# Redesigning a minibinder against a DUF4406 protein

The only tryptophan in the target, a DUF4406 domain-containing protein from Bacillota, sat midway along a helical stretch with arginines toward one end, a lysine at the other and several nonpolar side chains between.

Target sequence: MKPYHNMLRIYISHPFSGDEKENRRRANNIAWALTMKYPDTLFINPLDAMRYAEYAALSYEQILEQCKCLLCACDAVYMAGAYQYSRGCTEERKTAITERIPVLTNGDELKHFIESHH

Starting minibinder, 66 residues: GRFEYFRSLTADQARALAQELIARHPEEAQDSLRSASAIIFDDPDPDSVARFLLFRYGELERLARQ

Predicted starting complex, target first:
Amino acid sequence: MKPYHNMLRIYISHPFSGDEKENRRRANNIAWALTMKYPDTLFINPLDAMRYAEYAALSYEQILEQCKCLLCACDAVYMAGAYQYSRGCTEERKTAITERIPVLTNGDELKHFIESHH
Amino acid sequence: GRFEYFRSLTADQARALAQELIARHPEEAQDSLRSASAIIFDDPDPDSVARFLLFRYGELERLARQ
Repeated sequence: MKPYHNMLRIYISHPFSGDEKENRRRANNIAWALTMKYPDTLFINPLDAMRYAEYAALSYEQILEQCKCLLCACDAVYMAGAYQYSRGCTEERKTAITERIPVLTNGDELKHFIESHH
Repeated sequence: GRFEYFRSLTADQARALAQELIARHPEEAQDSLRSASAIIFDDPDPDSVARFLLFRYGELERLARQ
């Protein structure tokens, strides 16, 4: 079994605010489809993985800070959905740039990154 | 088995089947499923296509039992 440090971990940055239920569904379906397409890559969807933070009554800002922490542990960030109009996605993108974490904005960039780093 | 059948489809056959299966899911889910389908069918490979079709088919069977 290969060491866990060799598996790519890709953070999915997807809008949440607005229609939260629909945004969660879209993000889950994207993560799920990406996993089917790239079964040896770990995709991390914080909208599902950190859902407990909402029930812990954390503020939006507290949740975003934890998401940035999680993002910084990943090898790249995949910008998904209508990310261009999302404050959270914009903050996550800025953090990724500051921390020199690759930002992937489309399927071709994602494919190239995975193929280049597998 | 069903996986191997789905894996044997041409890309055009698989796309048509995916659209048909998605259309049979609850209406509120269809738009997001079409978005996910676009990921699978962007430069598709038989294995990922078969996984998608198998799962979508299985969900329709599960929903039919409710």

All structures were computer models, and all effects on binding were predicted from them rather than measured. Each round made one or more replacements in the working design, meaning the best binder up to that point.

1. I39->L changed the branching of a side chain in the binder's third helix. The starting design had no reliable placement on the target, so the isoleucine's partners were unknown. Against that design, the variant's predicted binding was judged about equivalent. It could not be placed either, and I39 stayed.

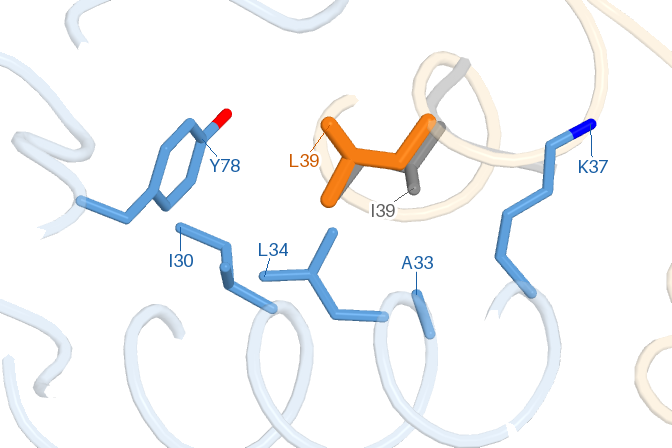
I39->L with target I30, A33, L34, K37 and Y78; in close-ups the old side chain is gray, the new one orange and target residues blue. Throughout, dashed lines are the polar contacts of just the one model drawn; the description keeps to bonds found in a majority of the models.

2. A29->Y put a large aromatic ring on the same helix, in place of an alanine with no assignable contacts. It was expected to leave binding roughly as it was. The tyrosine alone did not settle the binder's position, and it was set aside.

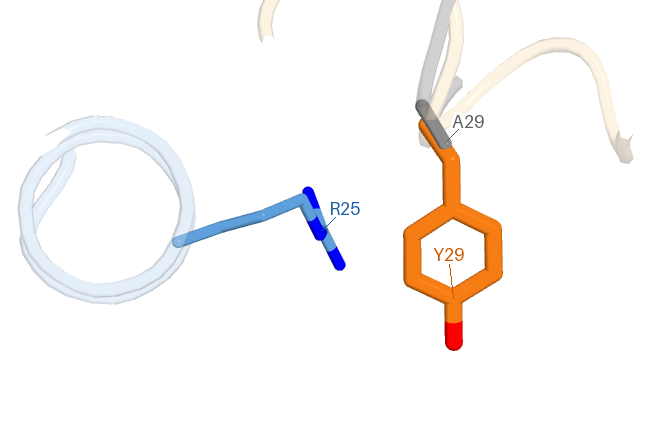
A29->Y with target R25.

3. A36->I and I39->R added bulk and positive charge to the third helix, at positions whose partners were still undefined. The computed verdict was detrimental. With no dependable model of the complex, neither replacement could be singled out.

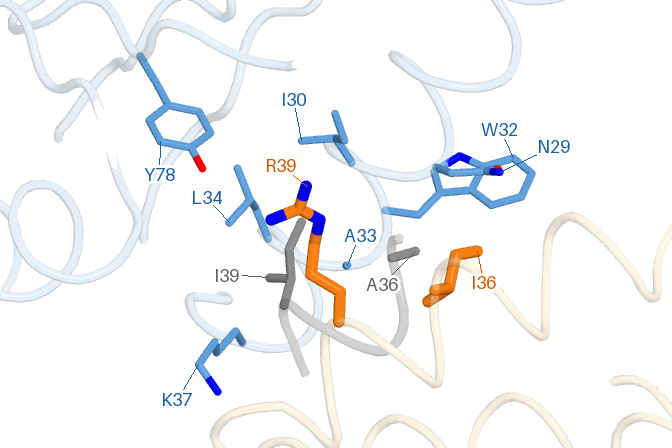
I39->R and A36->I with target N29, I30, W32, A33, L34, K37 and Y78.

4. I39->M came with S48->A and R51->V, which removed two polar side chains from the fourth helix. None of the old residues had known partners. Introduced together, the replacements lowered predicted affinity. The binder's orientation remained uncertain, leaving no contacts to explain the loss.

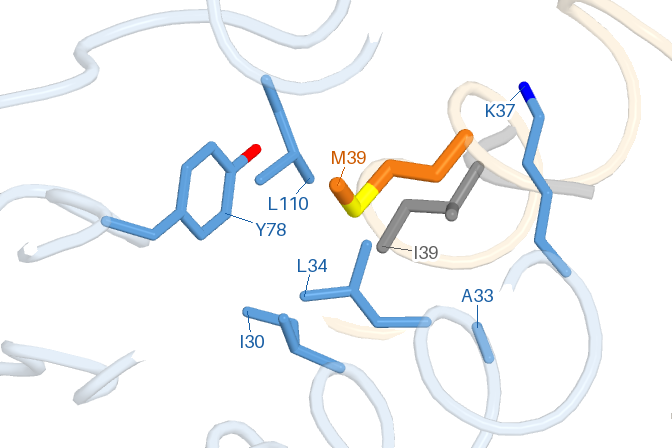
I39->M with target I30, A33, L34, K37, Y78 and L110.

5. A36->L enlarged a helical alanine and D43->Q neutralized a loop aspartate, again with no established contacts to go on. The pair amounted to a downgrade in modelled binding. This variant also lacked a trustworthy placement, and the starting sequence remained the working design.

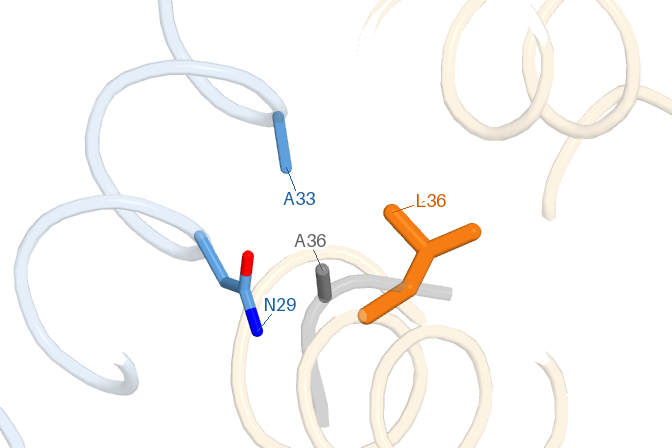
A36->L with target N29 and A33.

6. S35->E exchanged a short third-helix serine, its partners unknown, for a longer acidic side chain. Compared with the working design, its predicted binding was judged better, and it was kept. The binder now had a defined position, with E35 forming a salt bridge to target R26 and resting against target I30. Glutamate probably suited this spot because it offered both a charge for the arginine and methylene groups for the isoleucine.

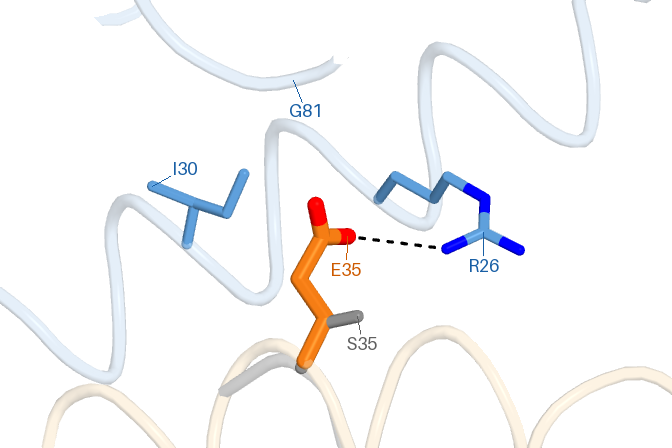
S35->E with target R26, I30 and G81.

7. A36->Y, I39->Q and F55->K altered three interface residues. A36 had lain against target N29, I39 had covered target I30 and A33 with a backbone hydrogen bond to K37, and F55 had leaned on target W32 and M36. The combination was expected to weaken binding greatly. The binder lost its defined position, plausibly because two hydrophobic contacts became polar while the tyrosine crowded the target helix, though these effects could not be separated.

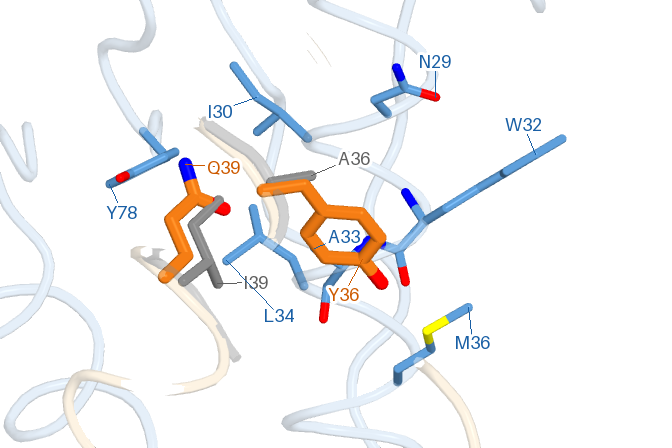
I39->Q and A36->Y, overlaid on the earlier design's pose, with target N29, I30, W32, A33, L34, M36 and Y78.

8. E35->D took one methylene from the side chain that engaged target R26 and I30. The verdict on predicted binding was unfavorable. Aspartate preserved the salt bridge but no longer lay against I30, and binder F55 lost its contact with target W32. Charge alone therefore seemed insufficient here, and the longer reach of glutamate appeared to matter.

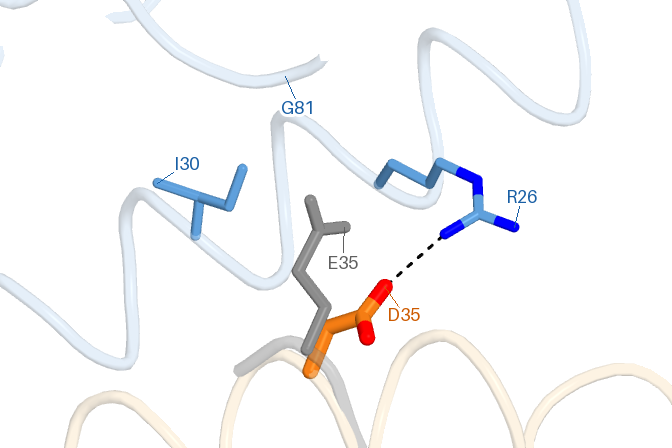
E35->D with target R26, I30 and G81.

9. S48->E replaced a fourth-helix serine that only grazed target M36 and K37. In this binder, it severely compromised predicted affinity. The variant could no longer be placed reliably. An acid near a lysine would ordinarily look reasonable, and the contacts did not explain the loss.

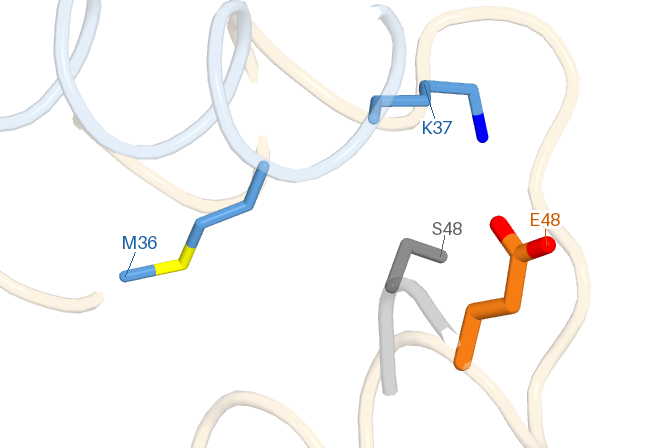
S48->E, overlaid on the earlier design's pose, with target M36 and K37.

10. A29->Y and A36->V enlarged two alanines, the first brushing target R25 and the second resting on target N29. Together they were a downgrade to computed binding. V36 reached target N29, W32 and A33, and binder L33 met W32, but Y29 found no lasting partner. Binder E35 switched its salt bridge from target R26 to R25, while binder S32 traded its packing against both arginines for a hydrogen bond to R25. That rearrangement may have cost more than the new packing returned.

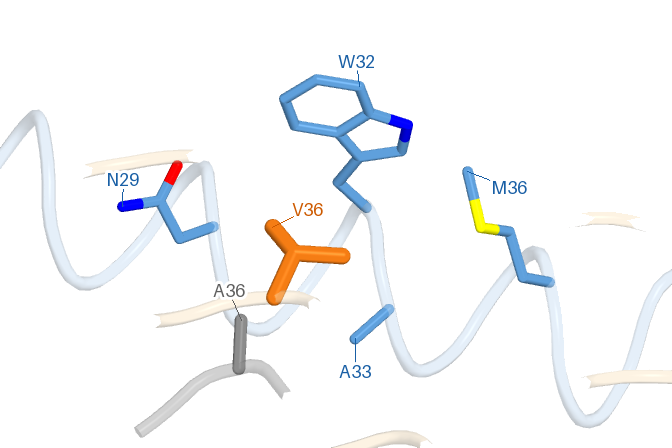
A36->V with target N29, W32, A33 and M36.

11. A29->Y was next paired with S32->N. The alanine had brushed target R25, while the serine had contacted target R25 and R26 and hydrogen-bonded to N29. Against the working design, modelled binding was judged better, and both were carried forward. Y29 lay against target E22 and R26 and hydrogen-bonded to E22. N32 kept the R26 contact and the N29 bond, adding a hydrogen bond to the R26 backbone. Binder E35 exchanged its salt bridge for a hydrogen bond to the backbone of target G81, and binder R56 bonded to target N29, although A36 lost its packing on that asparagine and I39 its backbone bond to target K37. Since the tyrosine had brought no gain in earlier rounds, the benefit probably came from the asparagine or from the pairing.

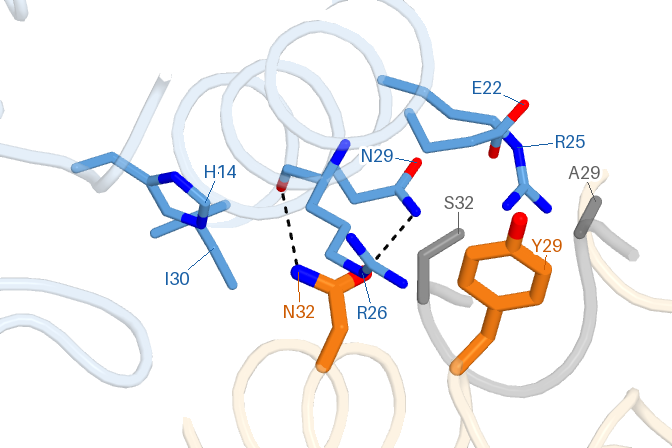
S32->N and A29->Y with target H14, E22, R25, R26, N29 and I30.

12. S48->A and R56->Q changed a serine in light contact with target M36 and the arginine bonded to target N29. They were expected to weaken binding. A48 still only skimmed M36, and Q56 had no consistent partner. Binder L33 gained contact with N29, but binder R62 came close to the similarly charged target R25. That repulsion and the missing hydrogen bond were both plausible contributors.

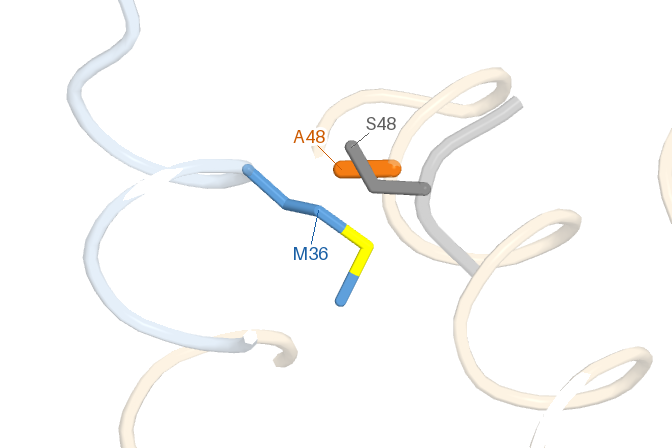
S48->A with target M36.

13. E28->S, A36->V and D42->L spanned the third helix and the following loop. E28 had grazed target R26, A36 had sat loosely by target N29, I30 and A33, and D42 had made a backbone hydrogen bond to target K37 and a salt bridge to K111. The computed verdict was beneficial, and all three were kept. S28 made a backbone hydrogen bond to R26, and V36 fitted against N29 and I30. L42 retained the K37 bond and settled against target G107 and K111. Closer packing may have outweighed the lost salt bridge, but no single replacement could be credited.

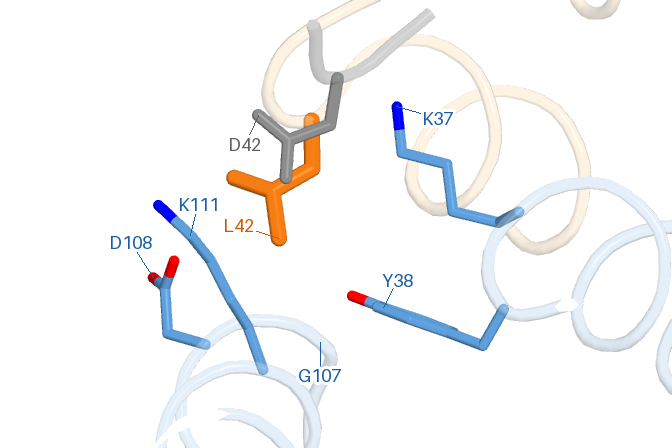
D42->L with target K37, Y38, G107, D108 and K111.

14. S28->P, I39->G and R51->M replaced the serine bonded to target R26, the isoleucine lying on target A33 and L34, and an arginine resting on target M36. Once introduced, they sharply reduced predicted affinity. No credible binding position remained. Glycine would have removed a central hydrophobic contact and loosened the helix, and proline could have disturbed the backbone near R26, but their shares in the loss were unresolved.

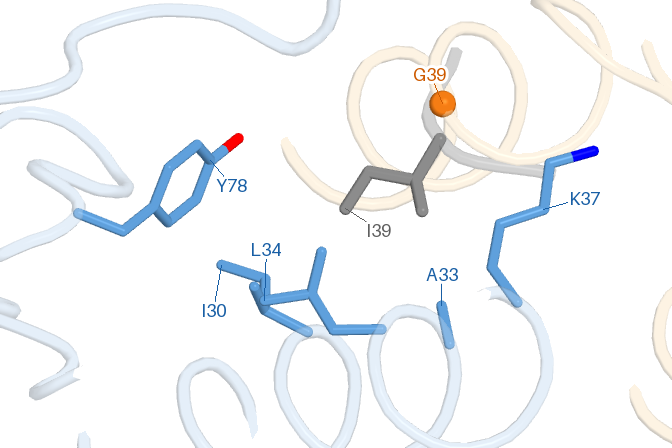
I39->G, overlaid on the earlier design's pose, with target I30, A33, L34, K37 and Y78.

15. Q19->E and L21->F, at second-helix positions with no persistent target contact, accompanied S48->E, where the serine just reached target M36. The set was an upgrade to predicted binding and joined the working design. E19 and F21 stayed off the interface, whereas E48 lay along target M36 and K37 and formed a salt bridge with the lysine. Those contacts were the most visible explanation, yet the same replacement had fared very badly in round 9. Either the intervening changes or its two companions presumably allowed the glutamate to fit.

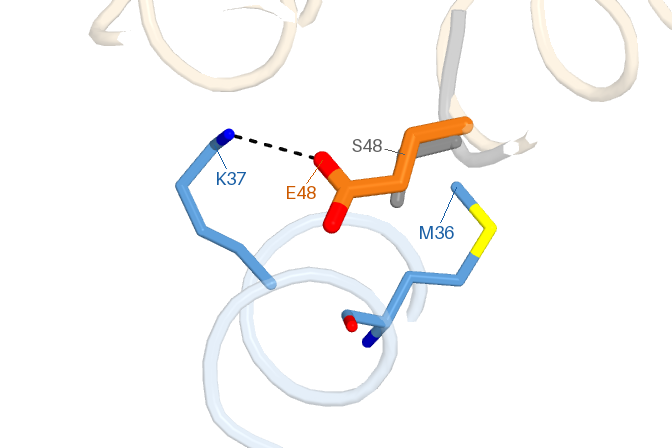
S48->E with target M36 and K37.

16. H25->F changed a loop histidine with no regular target partner, and R56->L changed an arginine that by now only brushed target N29. Set against the working design, the variant's computed binding was judged better, and both were retained. Neither new side chain touched the target consistently, so direct contacts did not explain the gain. An effect on the binder's own packing was one possibility.

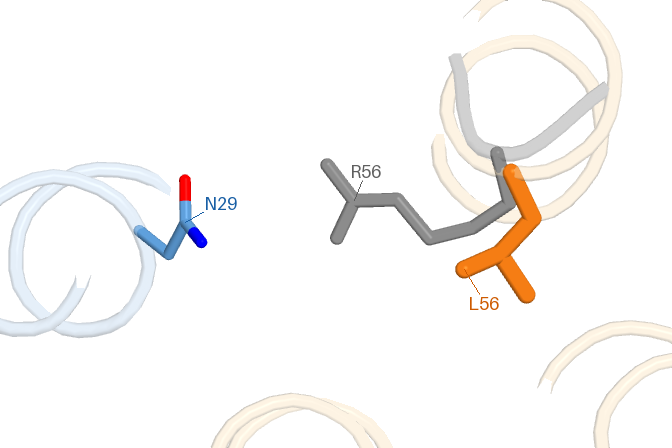
R56->L with target N29.

17. E35->W and E48->A replaced two glutamates. The first had contacted target I30 and the G81 backbone, and the second had lain against target M36 and K37, pairing with the lysine's charge. The replacements were expected to weaken binding greatly. W35 spread over target I30, A80 and G81 and hydrogen-bonded to Y78, but A48 scarcely reached M36, and binder Y29 lost a hydrogen bond it had acquired to target N29. The tryptophan's new contacts apparently could not offset the lost polar interactions, though either replacement might have been chiefly responsible.

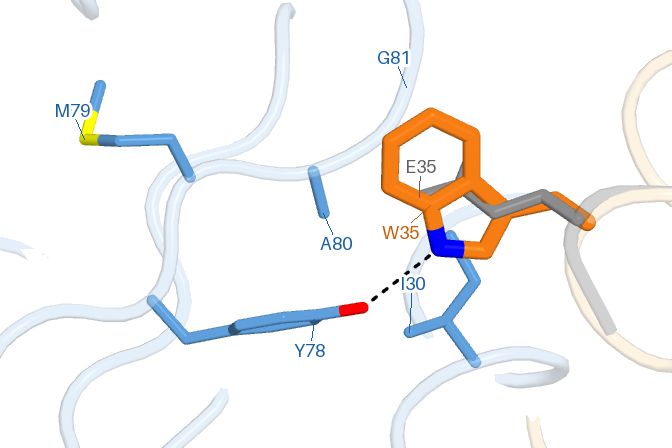
E35->W with target I30, Y78, M79, A80 and G81.

18. E35->N and E59->D shortened the glutamate engaging target I30 and G81 and a fourth-helix glutamate grazing target R25. The predicted verdict was detrimental. D59 gained a salt bridge to R25, but N35 made only glancing contact with I30 and G81. Binder I39 picked up packing against I30 as V36 lost it. As in round 8, a shorter side chain at position 35 was the likely cost, although here it was not tested alone.

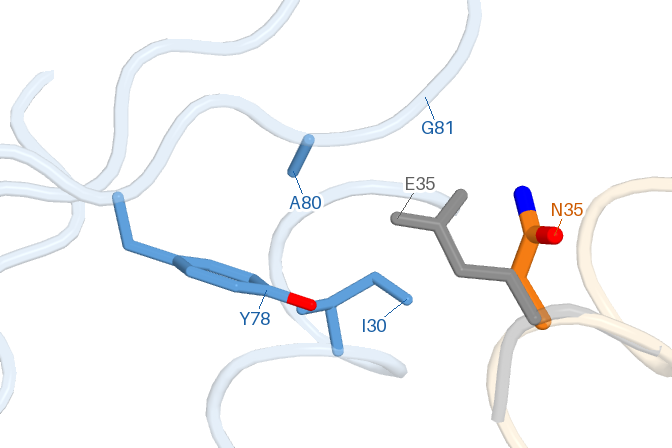
E35->N with target I30, Y78, A80 and G81.

The best design overall came from round 16, with a confidently modelled interface and far better predicted binding than the start. It carried Q19->E, L21->F, H25->F, E28->S, A29->Y, S32->N, S35->E, A36->V, D42->L, S48->E and R56->L.

Final sequence: GRFEYFRSLTADQARALAEEFIARFPESYQDNLREVSAIIFLDPDPDEVARFLLFLYGELERLARQ

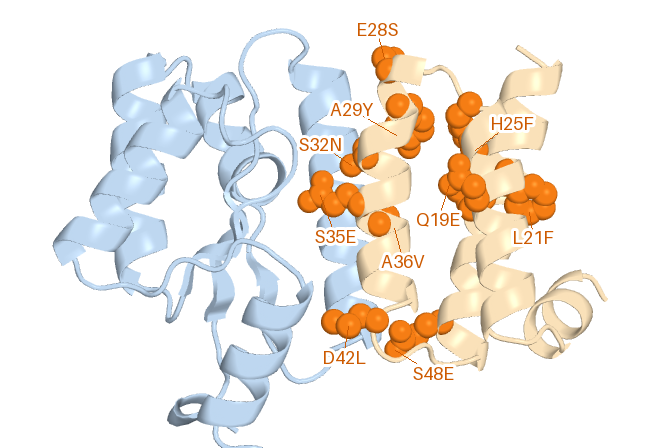
The whole final complex, with the target pale blue, the binder pale orange and side chains that differ from the start as orange spheres.

The predictions favored a binder that laid its third and fourth helices along the target's tryptophan-bearing helix, with polar contacts at both ends and nonpolar ones between. At the arginine end, they favored neutral hydrogen-bonding residues, with binder S28, Y29 and N32 meeting target R25, R26 and N29. The clearest single preference was glutamate at binder position 35, long enough to lie on target I30 and reach the G81 backbone.

In the middle, the favored design placed branched aliphatic side chains, V36, I39 and I40, over target N29, I30, A33 and L34. Binder F52 and F55 met target W32, and binder R51 rested on target M36. At the lysine end, the binder's backbone at positions 40, 42 and 43 bonded to target K37, and L42 lay against target G107 and K111. Binder D43 and E48 paired with target K111 and K37 respectively, although E48 was favored only in the later sequence. The predictions argued against shortening position 35 and, less directly because the replacements came in groups, against residues larger than valine at 36, glycine or polar residues at 39, and lysine at 55.